Designing a nanobody against an L7Ae family protein

The starting design is a 118-residue nanobody that rests its three CDR loops and part of its framework against a ribosomal protein L7Ae family protein from Clostridia. Every structure and binding change described here is a computer prediction, not a measurement.

Target sequence, possibly one domain of the protein: MNEKILSFLGLARRAGRLSLGFDPAVDAMIHGRSRLLLLCNDLSERSRSKILKIVERTKTETISLNISMNEVGMAIGKTSGIISVDDEGFAKKLVMLCNDMTGGN

Starting nanobody: QVQLQESGGGLVQAGGSLRLSCAASGYTFSILRMGWYRQAPGKEREFVAAIFSFGITVYADSVKGRFTISRDNAKNTVYLQMNSLKPEDTAVYYCAAATIFDLNNPYWGQGTQVTVSS

Co-folded model of the target and the binder:
Amino acid sequence: MNEKILSFLGLARRAGRLSLGFDPAVDAMIHGRSRLLLLCNDLSERSRSKILKIVERTKTETISLNISMNEVGMAIGKTSGIISVDDEGFAKKLVMLCNDMTGGN
Amino acid sequence: QVQLQESGGGLVQAGGSLRLSCAASGYTFSILRMGWYRQAPGKEREFVAAIFSFGITVYADSVKGRFTISRDNAKNTVYLQMNSLKPEDTAVYYCAAATIFDLNNPYWGQGTQVTVSS
């Protein structure tokens, strides 16, 4: 269940610590604000390939979520397949919530 | 293909310390995160510690306060400092690493034996 992850993303959104979508996430990554990039499980292969090229350049930590864009949209009020977490504290908590010790990491 | 080489295992008395190392080579893309897992005889492989980009670290509850993971990013080498070792820490310790394009399929080392005697 991804309820804890979605709830915490809502908190991070309200605190103004998310950059949502391709262009805002790339801006955050290139300018050193991004601490963690989250990719929804239904992001198109084309979009995923594009963002991963930027991840390789910036070395931004990236996690593939088992959460859809629709689920994110319902939780934070904006549908997005690419989420940049722009705060170390929020990023550390999300890494801990998302860290799949046996299957995702 | 990424190759992981562990070292530093051995026999140590309870209360002692060991430092494990794992060096990565043969990678085409940056290694994004590295970690350690362990498997005791008759048990499933379990998570020990991981280090993510920007130095974010995660530990299993059973090792918090006793083990410290660190990384030399220039060499893509991860270390596990194990202090206050207990017989329950006896296991084969495996290094794992994920690249940006293999986020869900980490590479594994061959393992190094750690034995803690009373």
């Amino acid at each position: 269940m991804n309820e804890k992850i979605l709830s915490f993303l809502g908190l991070a959104r309200r605190a103004g610590r998310l950059s949502l979508g391709f262009d805002p996430a790339v801006d955050a990554m290139i300018h050193g604000r991004s601490r963690l990039l989250l990719l929804c499980n239904d992001l198109s292969e084309r979009s995923r390939s594009k963002i991963l090229k930027i991840v390789e350049r910036t070395k931004t930590e990236t996690i593939s979520l088992n959460i859809s864009m629709n689920e994110v949209g319902m939780a934070i009020g904006k549908t997005s397949g690419i989420i940049s977490v722009d705060d170390e504290g929020f990023a550390k908590k999300l890494v801990m919530l998302c860290n799949d010790m046996t299957g995702g990491n | 293909q990424v190759q992981l080489q562990e070292s530093g295992g051995g026999l140590v008395q309870a209360g002692g310390s060991l430092r494990l190392s794992c060096a990565a080579s043969g990678y085409t893309f940056s290694i994004l995160r590295m970690g350690w897992y362990r498997q005791a005889p008759g048990k499933e492989r379990e998570f020990v510690a991981a280090i993510f980009s920007f130095g974010i670290t995660v530990y299993a509850d059973s090792v918090k306060g006793r083990f410290t993971i660190s990384r030399d990013n220039a060499k893509n080498t991860v270390y596990l400092q194990m202090n206050s070792l207990k017989p329950e820490d006896t296991a084969v310790y495996y290094c794992a690493a994920a690249t940006i394009f293999d986020l869900n399929n980490p590479y594994w080392g061959q393992g190094t034996q750690v034995t803690v005697s009373s």

Residues are numbered sequentially along each chain, not by an antibody scheme. Binder R33 in CDR1 forms a salt bridge with target E61, which binder L32, F52 and S53 also touch. Binder S30 hydrogen bonds to target E56 and K59. Framework residues Y37 and F47 lie against target M101, and CDR3 covers target L52, V55 and T62. Each design is made from the best so far, called the reference, and compared with it.

Q: How would binding to the target shift if the binder took on I100→F?

A: It would likely weaken. In the reference, this CDR3 isoleucine rests on target L52 and V55, in a helix. An aromatic ring may fit poorly there, but the variant has no reliable pose to confirm that.

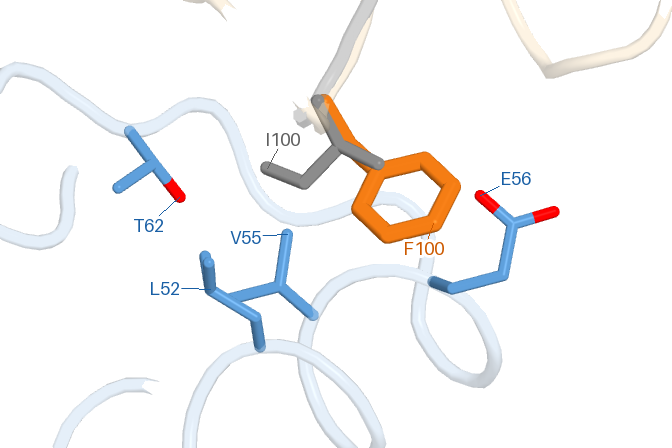
I100→F near target L52, V55, E56 and T62, with the old side chain gray, the new one orange and target residues blue. In every panel, a dashed line is a polar contact in that particular model; the text counts only contacts that most of the models share.

Q: How should the L32→Q + R33→N design rank against the reference?

A: Far below it in predicted binding, and with no dependable placement on the target. Binder L32 touches target E61, while R33 pairs with that glutamate and hydrogen bonds to the target's T62 backbone. Losing arginine's charge and reach is a plausible cause, though the two edits cannot be separated.

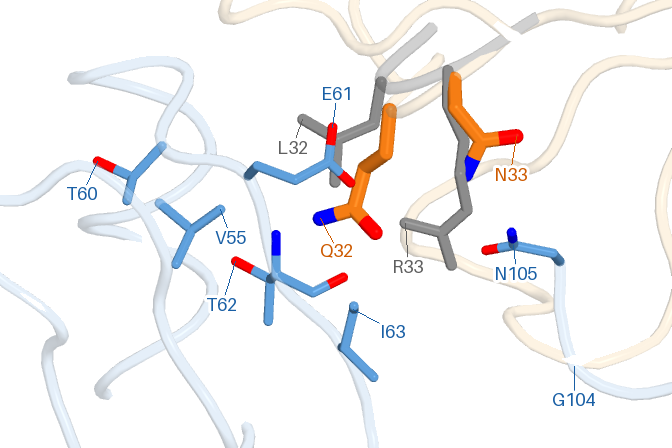
L32→Q + R33→N laid onto the earlier pose, near target V55, E61, T62 and I63.

Q: Should I expect F29→S + F54→R to leave binding intact, or change it?

A: Expect a change for the better. Binder F29 only grazes target E56, whereas serine hydrogen bonds to it and, through its backbone, to target K59. In CDR2, F54 lies on target R35, and its replacement forms a salt bridge with target E88.

The pose shifts too: binder S30 loses its hydrogen bonds, Y27 gains one to target E56, and binder R33 and A50 reach target M101. Polar side chains may suit these charged patches, but neither edit can be credited alone. Both enter the reference.

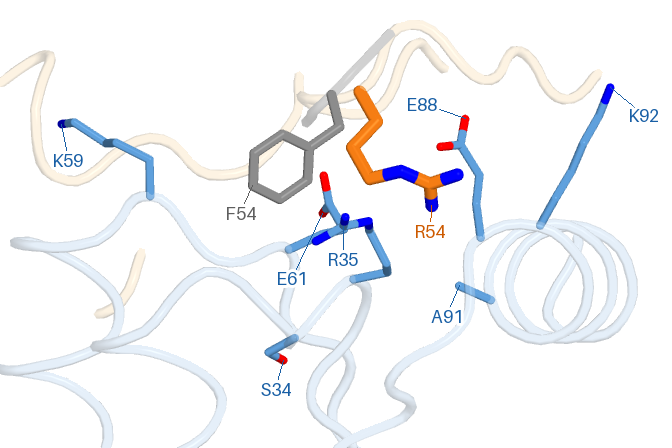
F54→R with target R35, E61, E88 and K92.

Q: Is predicted binding lower or higher after F52→N?

A: Lower. The CDR2 ring lies across target E61, I63 and V95. Asparagine adds a hydrogen bond to the glutamate but leaves both hydrophobic residues, and in the shifted pose binder R33 loses its bonds to the target backbone. The new polar contact seems a poor trade for nonpolar coverage.

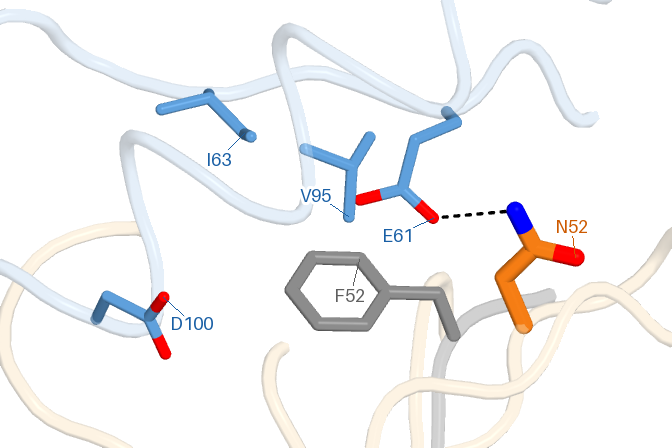
F52→N with target E61, I63, V95 and D100.

Q: How would binding shift with N104→G?

A: It would probably weaken. This CDR3 asparagine only brushes target S64 and T102, and glycine makes no lasting contact. Binder R33, F52 and S53 also lose contacts. The local change explains little, though glycine may loosen the loop.

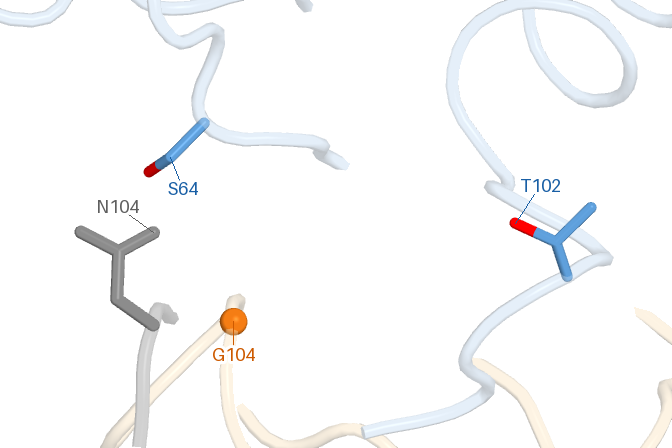
N104→G with target S64 and T102.

Q: Where should I100→V rank against the reference?

A: Below it, by prediction. Binder I100 now lies against target E56, and valine does too. However, the pose moves, and binder R33 and A50 lose touch with target M101. With both a larger and a smaller replacement faring worse, isoleucine's shape may help seat the binder.

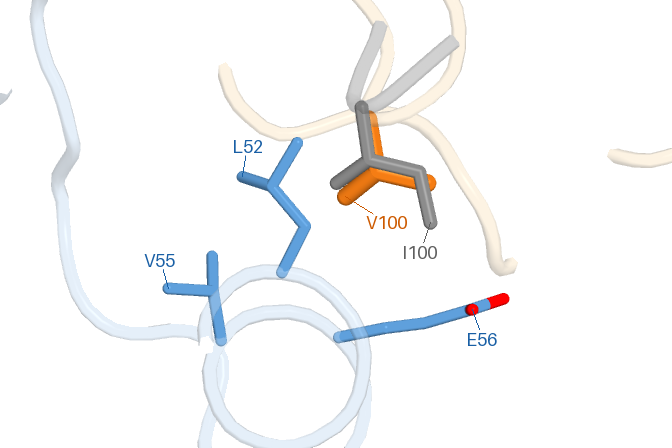
I100→V with target L52, V55 and E56.

Q: Should I expect Y27→V to preserve binding, or change it?

A: Expect a change for the worse. The CDR1 tyrosine hydrogen bonds to target E56, which valine's short, nonpolar side chain cannot do. That loss may drive the accompanying shift, in which binder S29 lets go of target K59, and binder R33 and A50 of target M101.

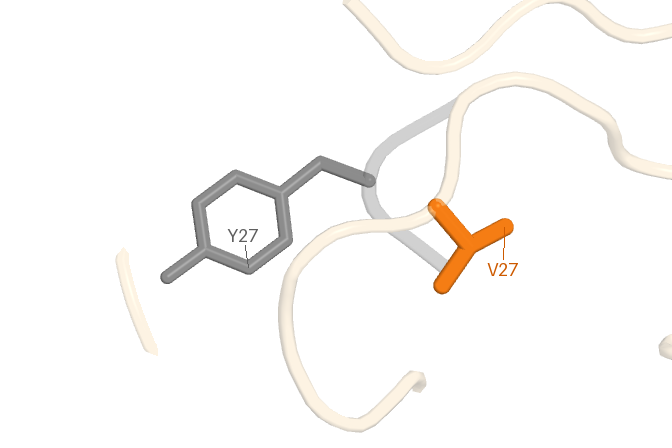
Y27→V, with the old binder laid onto the new pose and no target residue near enough to draw.

Q: Is modelled binding lower or higher after I56→W?

A: Higher. The CDR2 isoleucine touches target K92 and V95 along a helix. Tryptophan keeps both, spreads onto target R35, E88 and A91, and hydrogen bonds to that glutamate. A broad ring bearing an NH donor appears well matched to this partly charged, partly nonpolar surface. W56 joins the reference.

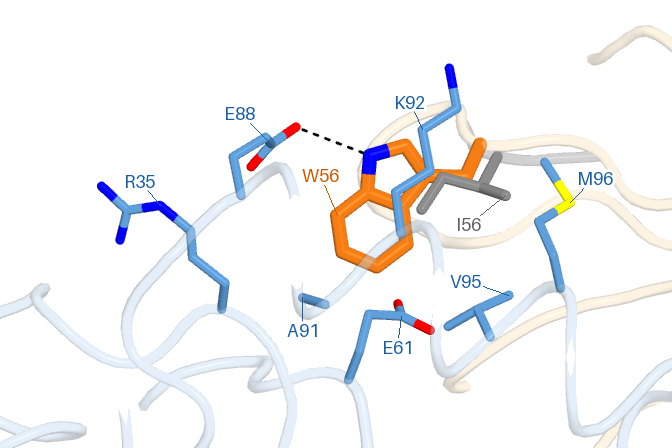
I56→W with target R35, E88, A91, K92 and V95.

Q: How would binding shift if the binder took on A98→I?

A: It would probably strengthen. The CDR3 alanine scarcely reaches target M101, while isoleucine presses against it. Binder Y37 and F47 gain contacts with the same methionine, and binder N104 bonds to target N105, although contacts with target L52 and V55 are lost. A fuller hydrophobic enclosure of the methionine is the likely benefit. I98 is carried forward.

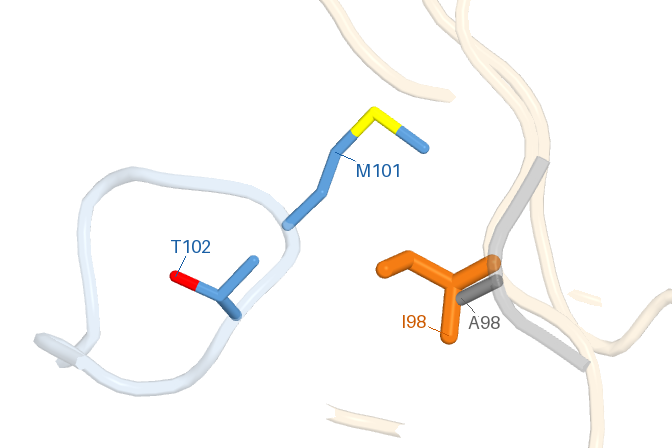
A98→I with target M101 and T102.

Q: How should N104→M rank against the reference?

A: About level in predicted binding, so the reference keeps asparagine. Methionine still touches target N105 but gives up the hydrogen bond, suggesting that this bond adds little.

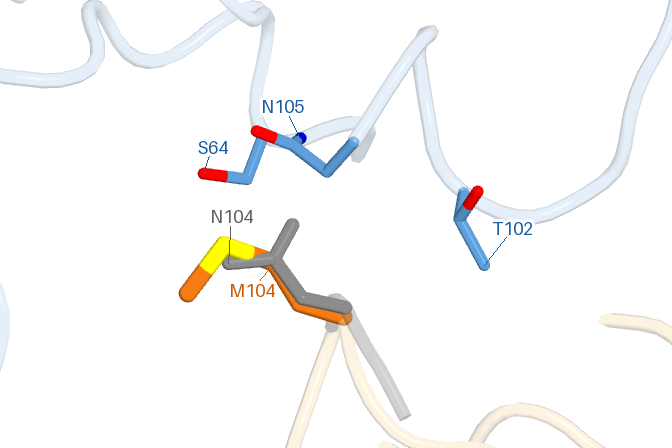
N104→M with target S64, T102 and N105.

Q: Should I expect S29→F to leave binding intact, or change it?

A: Expect it to stay essentially intact. Either residue bonds to target K59 through its backbone, which needs no particular side chain. Since restoring phenylalanine costs so little, the earlier paired gain may owe more to binder R54, although the surroundings have since changed. S29 stays.

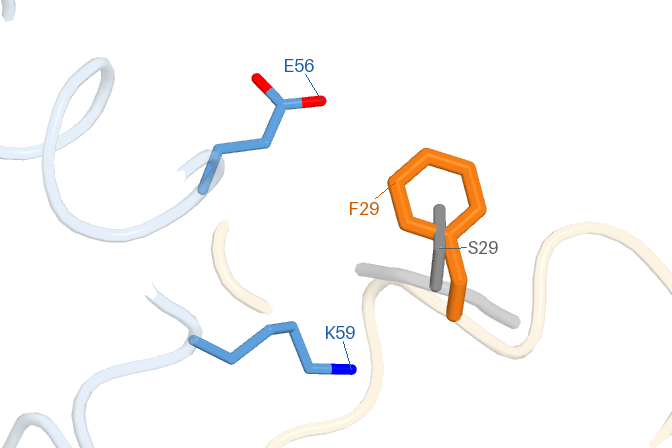
S29→F with target E56 and K59.

Q: Is predicted binding lower or higher after R33→M?

A: Far lower, and no trustworthy pose emerges. Binder R33 pairs with target E61, bonds to the backbone of target T62 and M101, and leans on the latter. Methionine is long but has neither the charge nor the side-chain donors, so this single edit points to arginine's polar tip as crucial.

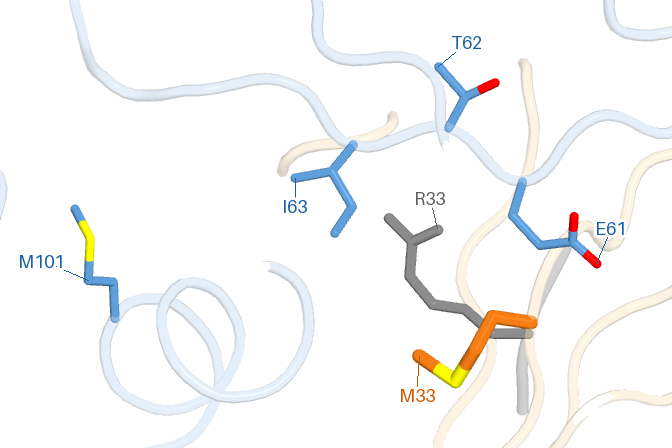
R33→M with target E61, T62, I63 and M101.

Q: How would binding shift with S29→E + W56→R?

A: It would likely weaken greatly. Binder E29 retains the backbone bond to target K59. Binder R56 forms salt bridges with target E61 and E88 but surrenders most of tryptophan's coverage, while binder R33 loses its own bridge to target E61. Lost packing and competition between the arginines could explain this, though a cost from E29 cannot be excluded.

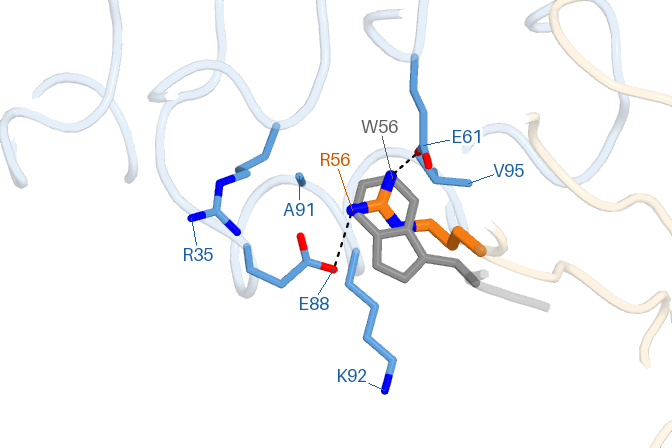
W56→R with target R35, E61, E88 and V95.

Q: Where should S29→T rank against the reference?

A: Roughly level, by prediction. Threonine makes the same backbone bond to target K59, again suggesting that the side chain matters little. The reference is unchanged.

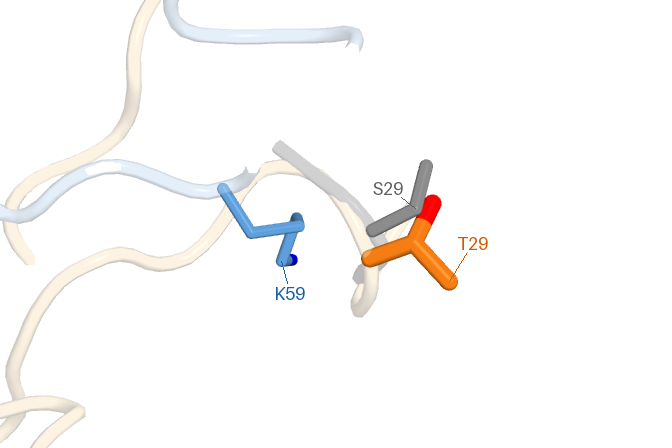
S29→T with target K59.

Q: Should I expect N104→Q to preserve binding, or change it?

A: Expect little change. Glutamine carries the same amide one carbon farther out, and still touches and hydrogen bonds to target N105. The reference retains N104.

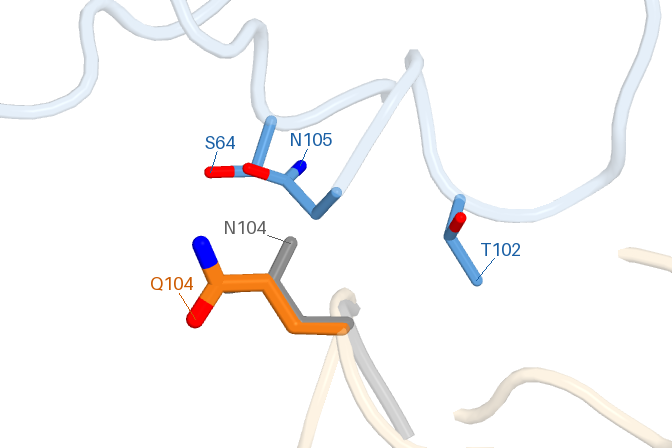
N104→Q with target S64, T102 and N105.

Q: Is computed binding lower or higher after R33→T + M34→V?

A: Much lower. Threonine keeps none of arginine's links to target E61, T62 and M101, and valine loses the faint touch of binder M34 on target M101. The pose shifts, and binder Y27 and Y37 lose hydrogen bonds. Removing R33 is probably enough to explain the drop, but the part played by V34 is unknown.

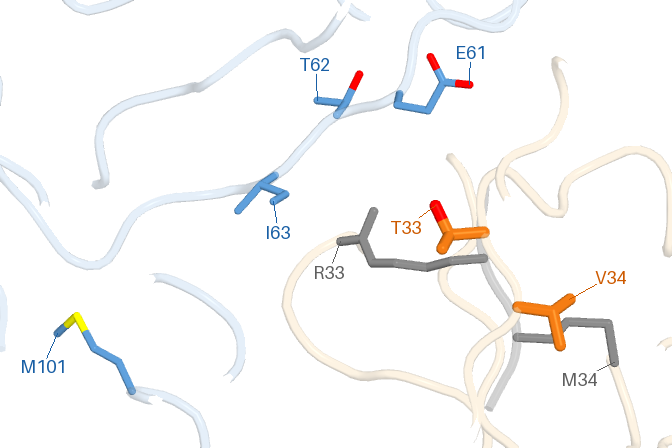
R33→T + M34→V with target E61, T62, I63 and M101.

Q: How would binding shift if the binder took on A50→F?

A: It would likely weaken sharply. This CDR2 alanine sits against target M101, yet the larger phenylalanine finds no stable target contact. Binder R33 and Y37 each lose an interaction with that methionine, suggesting that the ring crowds its pocket.

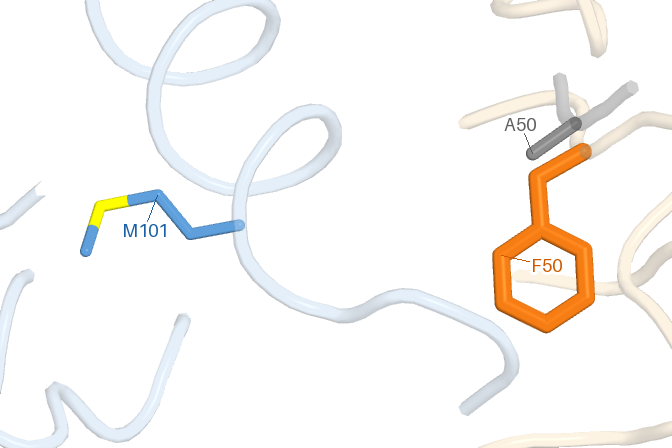
A50→F with target M101.

The best design carries F29→S + F54→R + I56→W + A98→I. It is predicted to bind far better than the start, with a confidently modelled interface.

Its sequence: QVQLQESGGGLVQAGGSLRLSCAASGYTSSILRMGWYRQAPGKEREFVAAIFSRGWTVYADSVKGRFTISRDNAKNTVYLQMNSLKPEDTAVYYCAAITIFDLNNPYWGQGTQVTVSS

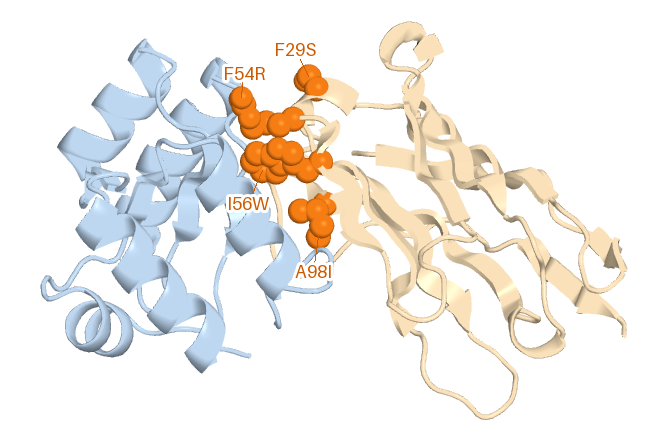
The final complex, with the target pale blue, the binder pale orange and side chains that differ from the start as orange spheres.

The predictions favor a binder that holds target E61 and M101 together. Arginine at binder position 33 links the two, with aromatic F52 and hydrogen-bonding S53 beside the glutamate. Binder Y37, F47, a small A50 and a larger, hydrophobic I98 surround the methionine. Tryptophan at binder position 56 covers the target helix from E88 to V95, and binder R54 offers a positive charge to target E88. Against target E56, the favored binder residues are a hydrogen-bonding tyrosine at 27 and isoleucine at 100.

Binder position 29 accepts serine, threonine or phenylalanine, and 104 accepts asparagine, glutamine or methionine. The predictions argue against replacing binder R33, adding bulk at 50, trading the rings at 27 or 52 for small side chains, resizing 100, placing glycine at 104 and, less certainly, putting arginine at 56.